# Mutations in a nanobody designed against a MarR family regulator

The target was a DNA-binding MarR family transcriptional regulator from Actinomycetes.

Target sequence: MPSRRTNARTVAPPVTDELVDSVLAASRALVALSARSIATAPEVTLPQFRMLVVLDSGARNLSALAEALDVAPSTAMRMVDRLVDAGLVERRVQPEDRRQTLLRLTTRGHRTVQKVTGYRRRELATVLAQVDPAQREAVGQALTAFAHAAETVWGSVATDETVATLP

Starting nanobody, numbered sequentially along the chain: QVQLVESGGGLVQAGGSLRLSCTASGYISNFYMMAWYRQAPGKERELVAAIFTKGNTKYADSVKGRFTISRDNTKNTVSLQMDSLKPEDTAVYYCNALSFDYETDEDGNFWGQGTQVTVSS

All structures and outcomes were computed, with none measured in an assay.

(1) Where T53S+Y102F+E103D was introduced, predicted affinity slipped below that of the starting design, which served as the reference. In CDR3, Tyr102 had rested against the target's Gly118 and Arg122, and Glu103 against Arg122, while Thr53 in CDR2 only grazed target Gln114. The mutant could not be placed reliably, so the lost hydroxyl and the shortened acid were only possible causes.

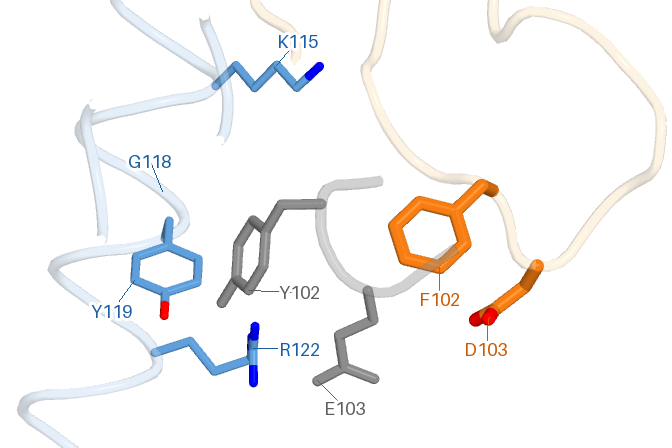
Y102F and E103D overlaid on the reference pose near target Gly118 and Arg122, with old side chains gray, new ones orange and target residues blue. These views use one predicted model apiece and draw its polar contacts as dashes; the discussion ignores those that don't recur across predictions.

(2) Relative to the reference, N30V+Y32I+F52Y made a poorer predicted binder, with no dependable pose. Tyr32 in CDR1 had lain across the target's His110, Arg111 and Gln114, a helical surface that isoleucine might cover less well. Phe52 in CDR2 had also contacted His110, and Asn30 had brushed Gln114.

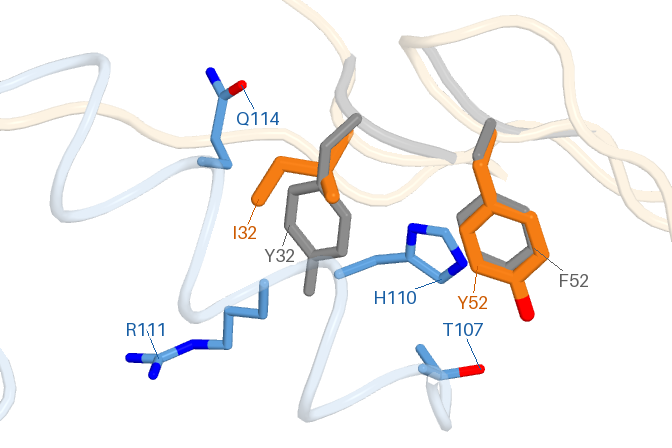
Y32I and F52Y overlaid on the reference pose beside target Thr107, His110, Arg111 and Gln114.

(3) With F52L+K54Y+Y102N, predicted binding went down. The mutations removed the rings that had met the target at His110 (Phe52) and at Gly118 and Arg122 (Tyr102), along with a lysine marginally in contact with target Asp56. Lost packing area was a plausible explanation, but the modelled complex was too uncertain to confirm it.

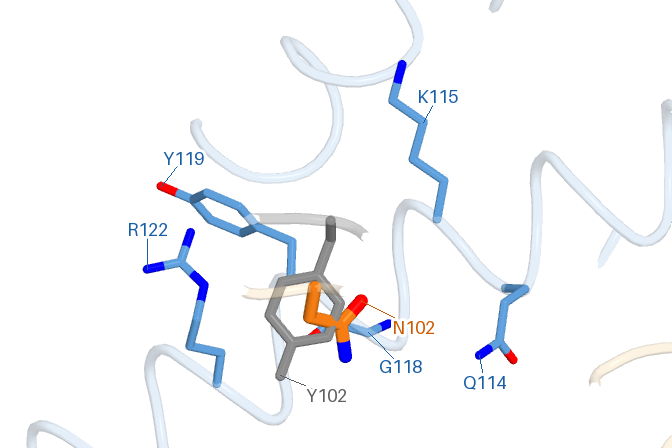
Y102N overlaid on the reference pose near target Gln114, Gly118 and Arg122.

(4) For N30Y+F100A+E103F, computed binding was diminished, and no clear binding mode emerged. Alanine probably could not replace Phe100 in CDR3, which had leaned on the target's Arg111 and Lys115. The mutant also lost the acid beside target Arg122 and put a bulky ring at binder position 30, near Gln114.

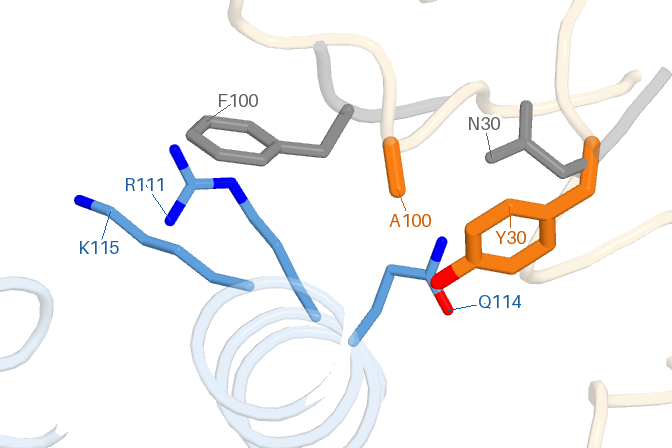
F100A and N30Y overlaid on the reference pose beside target Arg111, Gln114 and Lys115.

(5) Against the reference, F52Y+N56D+Y102R lost on predicted affinity. Binder Asn56 had lightly touched the target's Asp56, Gly58 and His110, and Tyr102 had contacted its Arg122. Both replacements may therefore have brought like charges together, although without a reliable pose their effects could not be separated from that of Tyr52.

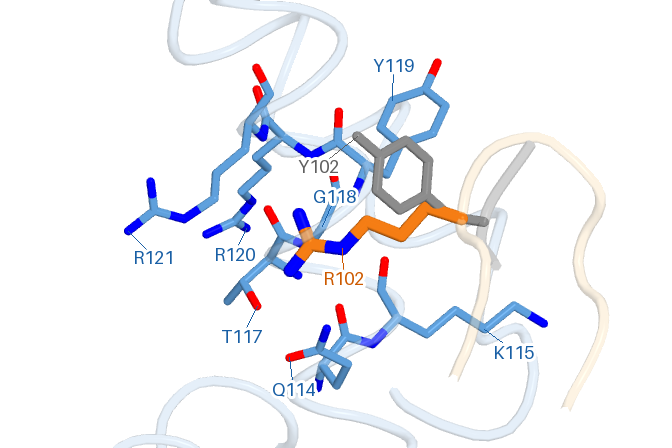
Y102R overlaid on the reference pose near target Gln114, Lys115, Gly118 and Arg121.

(6) Where F52L+N56F+K58R was made, predicted affinity fell, and the nanobody's placement became uncertain. Lys58 in CDR2 had formed a salt bridge with the target's Glu90 but also pressed against its like-charged Arg104. Arginine kept that positive charge, while the other mutations removed the ring on target His110 and added bulk at the lightly engaged binder position 56.

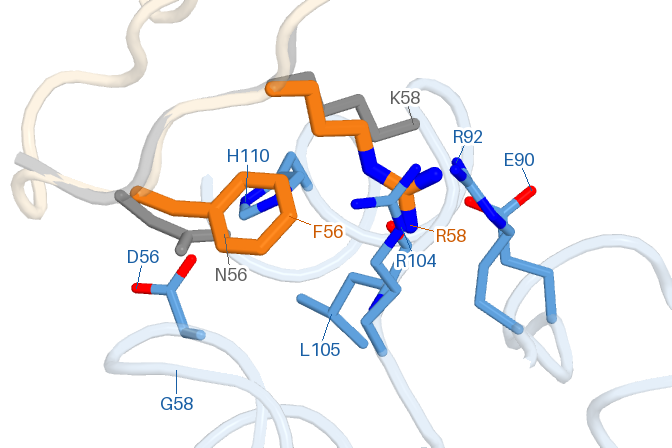
K58R and N56F overlaid on the reference pose near target Asp56, Glu90, Arg92 and Arg104.

(7) Compared with the reference, Y32M+K58R+F100M was predicted to be a weaker binder and yielded no trustworthy complex. Flexible methionines replaced the rings that had covered the target helix from His110 to Lys115, possibly loosening the fit. Binder position 58 again kept its positive charge.

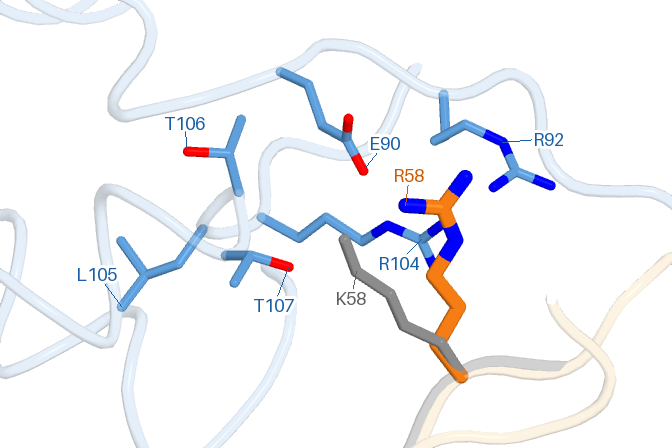
K58R overlaid on the reference pose beside target Glu90, Arg92 and Arg104.

(8) With Y32Q+L98F+Y102E, modelled binding declined. Leu98 in CDR3 had only skimmed the target's Thr107, but both tyrosines had packed on its helices. Glutamate might have suited target Arg122, yet no convincing pose resulted, suggesting that added charge did not make up for the combined changes in shape.

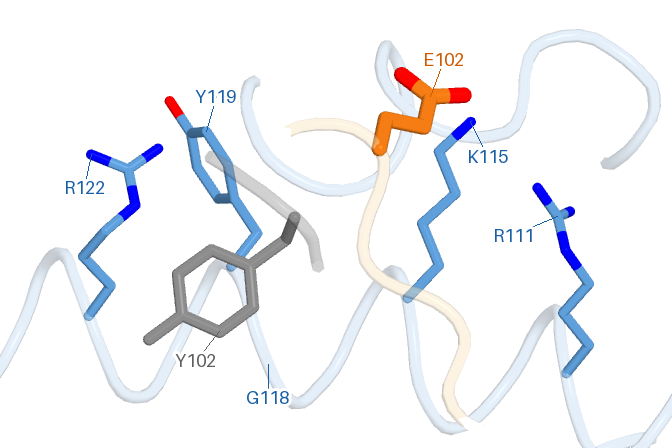
Y102E overlaid on the reference pose near target Lys115, Gly118 and Arg122.

(9) For F31I+N56S+K58D, predicted binding was greatly enhanced, and this mutant became the reference. Asp58 gave up the lysine's salt bridge to target Glu90, now a like-charged neighbor, but paired with the target's Arg92 and Arg104. This strand surface thus appeared to prefer an acid, though the mutation was not tested alone. Binder position 31 made no lasting contact before or after, and Ser56 remained peripheral. Elsewhere, the binder's Asn30 and Tyr102 gained hydrogen bonds to target Gln114, Phe100 shifted from target Arg111 to Gln114, and Tyr102 stopped packing on Arg122.

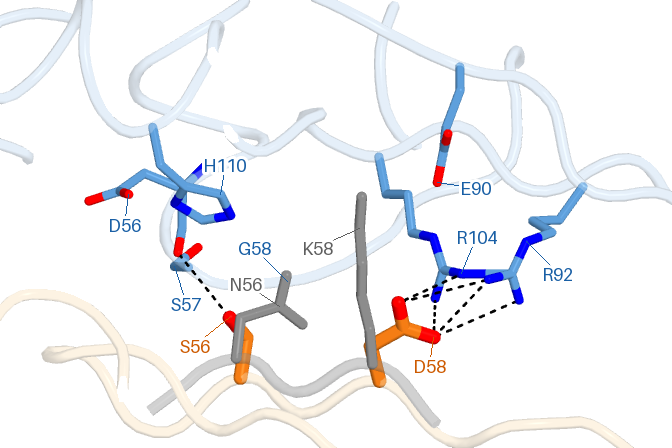
K58D and N56S with target Asp56, Glu90, Arg92, Arg104 and His110.

(10) Against the new reference, F52Y+F100L+N109D won on predicted affinity and replaced it. Tyr52 kept the ring contact with target His110 and added a hydrogen bond to target Thr107. Leu100 packed on the target's Gln114 and Lys115 as phenylalanine had, and CDR3 position 109 still made no steady contact. Binder Asp105 gained a salt bridge to Lys115, while binder Asp107 lost packing on target Arg111 but kept their salt bridge. F52Y had also appeared in mutants 2 and 5, so any benefit from it evidently depended on the accompanying residues.

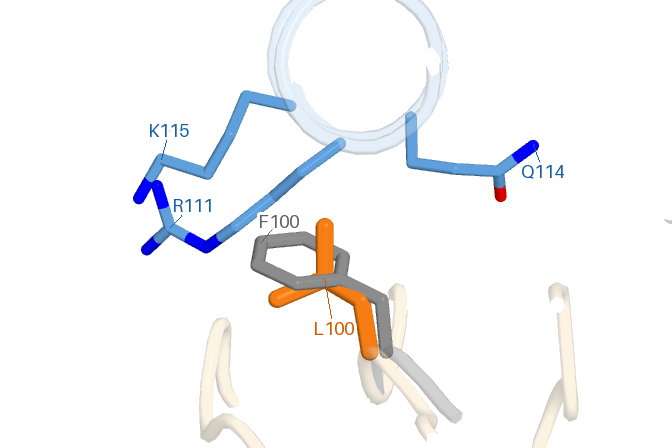
F100L with target Arg111, Gln114 and Lys115.

(11) Where Y52V+Y102P+D105E was introduced, predicted affinity dropped sharply, leaving no credible pose. Reference Tyr102 had packed along the target's Gln114, Thr117, Gly118 and Arg121, with a hydrogen bond to Gln114 and a backbone one to Arg122. Proline, which constrains the loop and lacks both ring and hydroxyl of this kind, probably could not reproduce that fit. Valine could not form Tyr52's hydrogen bond, and Glu105 lengthened the acid that had paired with target Lys115.

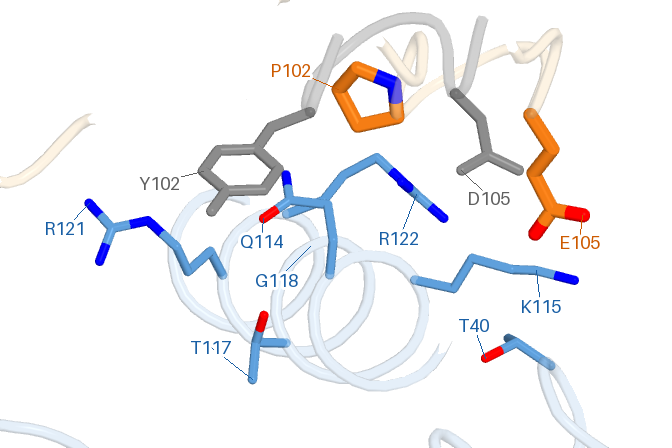
Y102P and D105E with target Gln114, Lys115, Gly118, Arg121 and Arg122.

(12) Relative to the reference, N30S+D58Q+Y102Q made a far poorer predicted binder that could not be positioned with confidence. Neutral Gln58 could not keep the salt bridge to target Arg92, and both hydrogen-bond partners of target Gln114, Asn30 and Tyr102, were replaced. Polarity alone seemed insufficient across these positions.

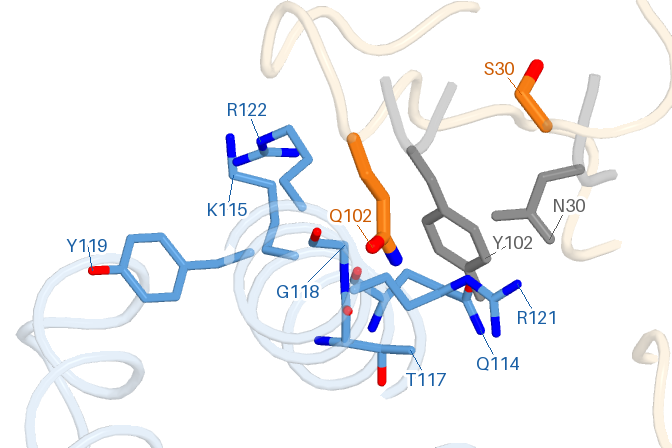
Y102Q and N30S overlaid on the reference pose near target Gln114, Thr117, Gly118 and Arg121.

(13) With N30G+Y32W+L100I, predicted binding went down steeply, and the nanobody adopted a different pose. Gly30 lost the hydrogen bond to target Gln114. Trp32 lay on the target's Thr107 and His110 instead of spanning His110, Arg111 and Gln114, and Ile100 moved from Gln114 and Lys115 to Arg111. All the mutated positions had left Gln114, consistent with that target residue being an anchor.

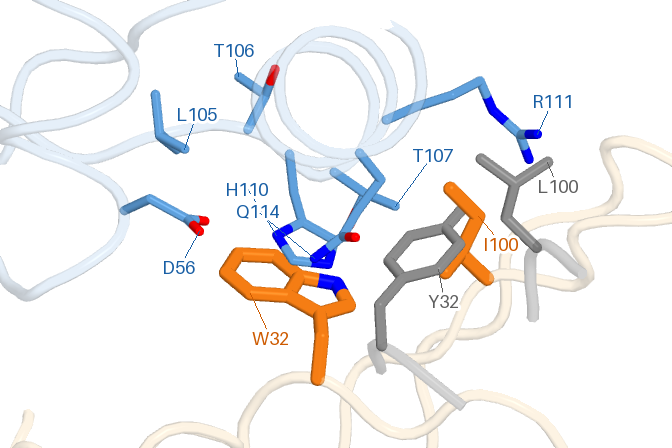
Y32W and L100I with target Thr107, His110, Arg111 and Gln114.

(14) For Y52R+D105G+D107T, computed binding was severely diminished, and the pose was unresolved. The mutations removed the CDR3 acids paired with the target's Lys115 and Arg111 and replaced the ring on its His110 with a cation. Both changes probably suited this basic helix poorly.

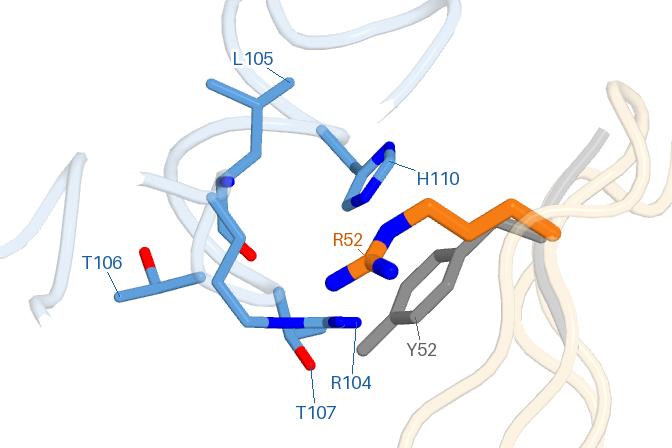
Y52R overlaid on the reference pose near target Arg104, Thr107 and His110.

(15) Against the reference, Y52H+Y59R+D105R lost heavily on predicted affinity, with no reliable complex. Arg105 reversed the charge that had paired with target Lys115, and Arg59 in CDR2 replaced a tyrosine grazing target Arg92, so repulsion was plausible at both sites. The shorter His52 may also have been unable to reach target Thr107.

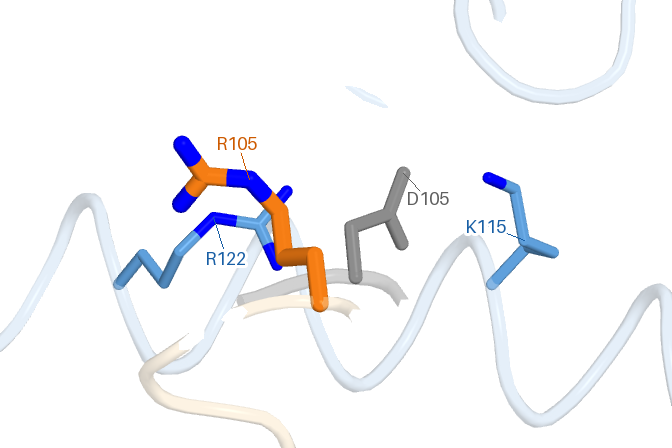
D105R overlaid on the reference pose beside target Lys115 and Arg122.

Mutant 10, carrying F31I+F52Y+N56S+K58D+F100L+N109D, was the best design overall. Its interface was modelled with confidence, and it was predicted to bind far better than the starting nanobody.

Final sequence: QVQLVESGGGLVQAGGSLRLSCTASGYISNIYMMAWYRQAPGKERELVAAIYTKGSTDYADSVKGRFTISRDNTKNTVSLQMDSLKPEDTAVYYCNALSLDYETDEDGDFWGQGTQVTVSS

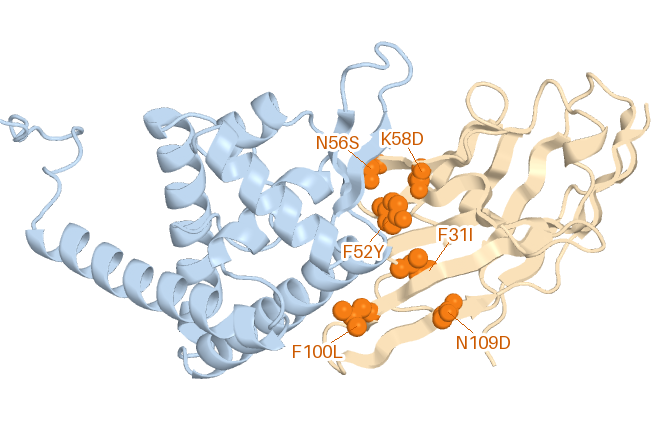
The final complex, with the target pale blue, the binder pale orange and side chains that differ from the start as orange spheres.

Because mutations were always made in groups, preferences at single positions remained inferences. The predictions favored acidic binder residues facing the target's basic ones: Asp58 at Arg92 and Arg104, Asp105 at Lys115, and Asp107 at Arg111. On the target helices, they favored tyrosines at binder positions 32 and 52 around His110, leucine at 100 against Gln114 and Lys115, and tyrosine at 102 from Gln114 to Arg122, with Asn30 also hydrogen bonding to Gln114. In CDR2, Lys54 paired with target Asp56, and Thr57 made a backbone hydrogen bond to target Arg104. The predictions disfavored mutants that added positive charge near the target's basic residues, removed the paired acids, or replaced Tyr32 or Tyr102, even with another aromatic residue.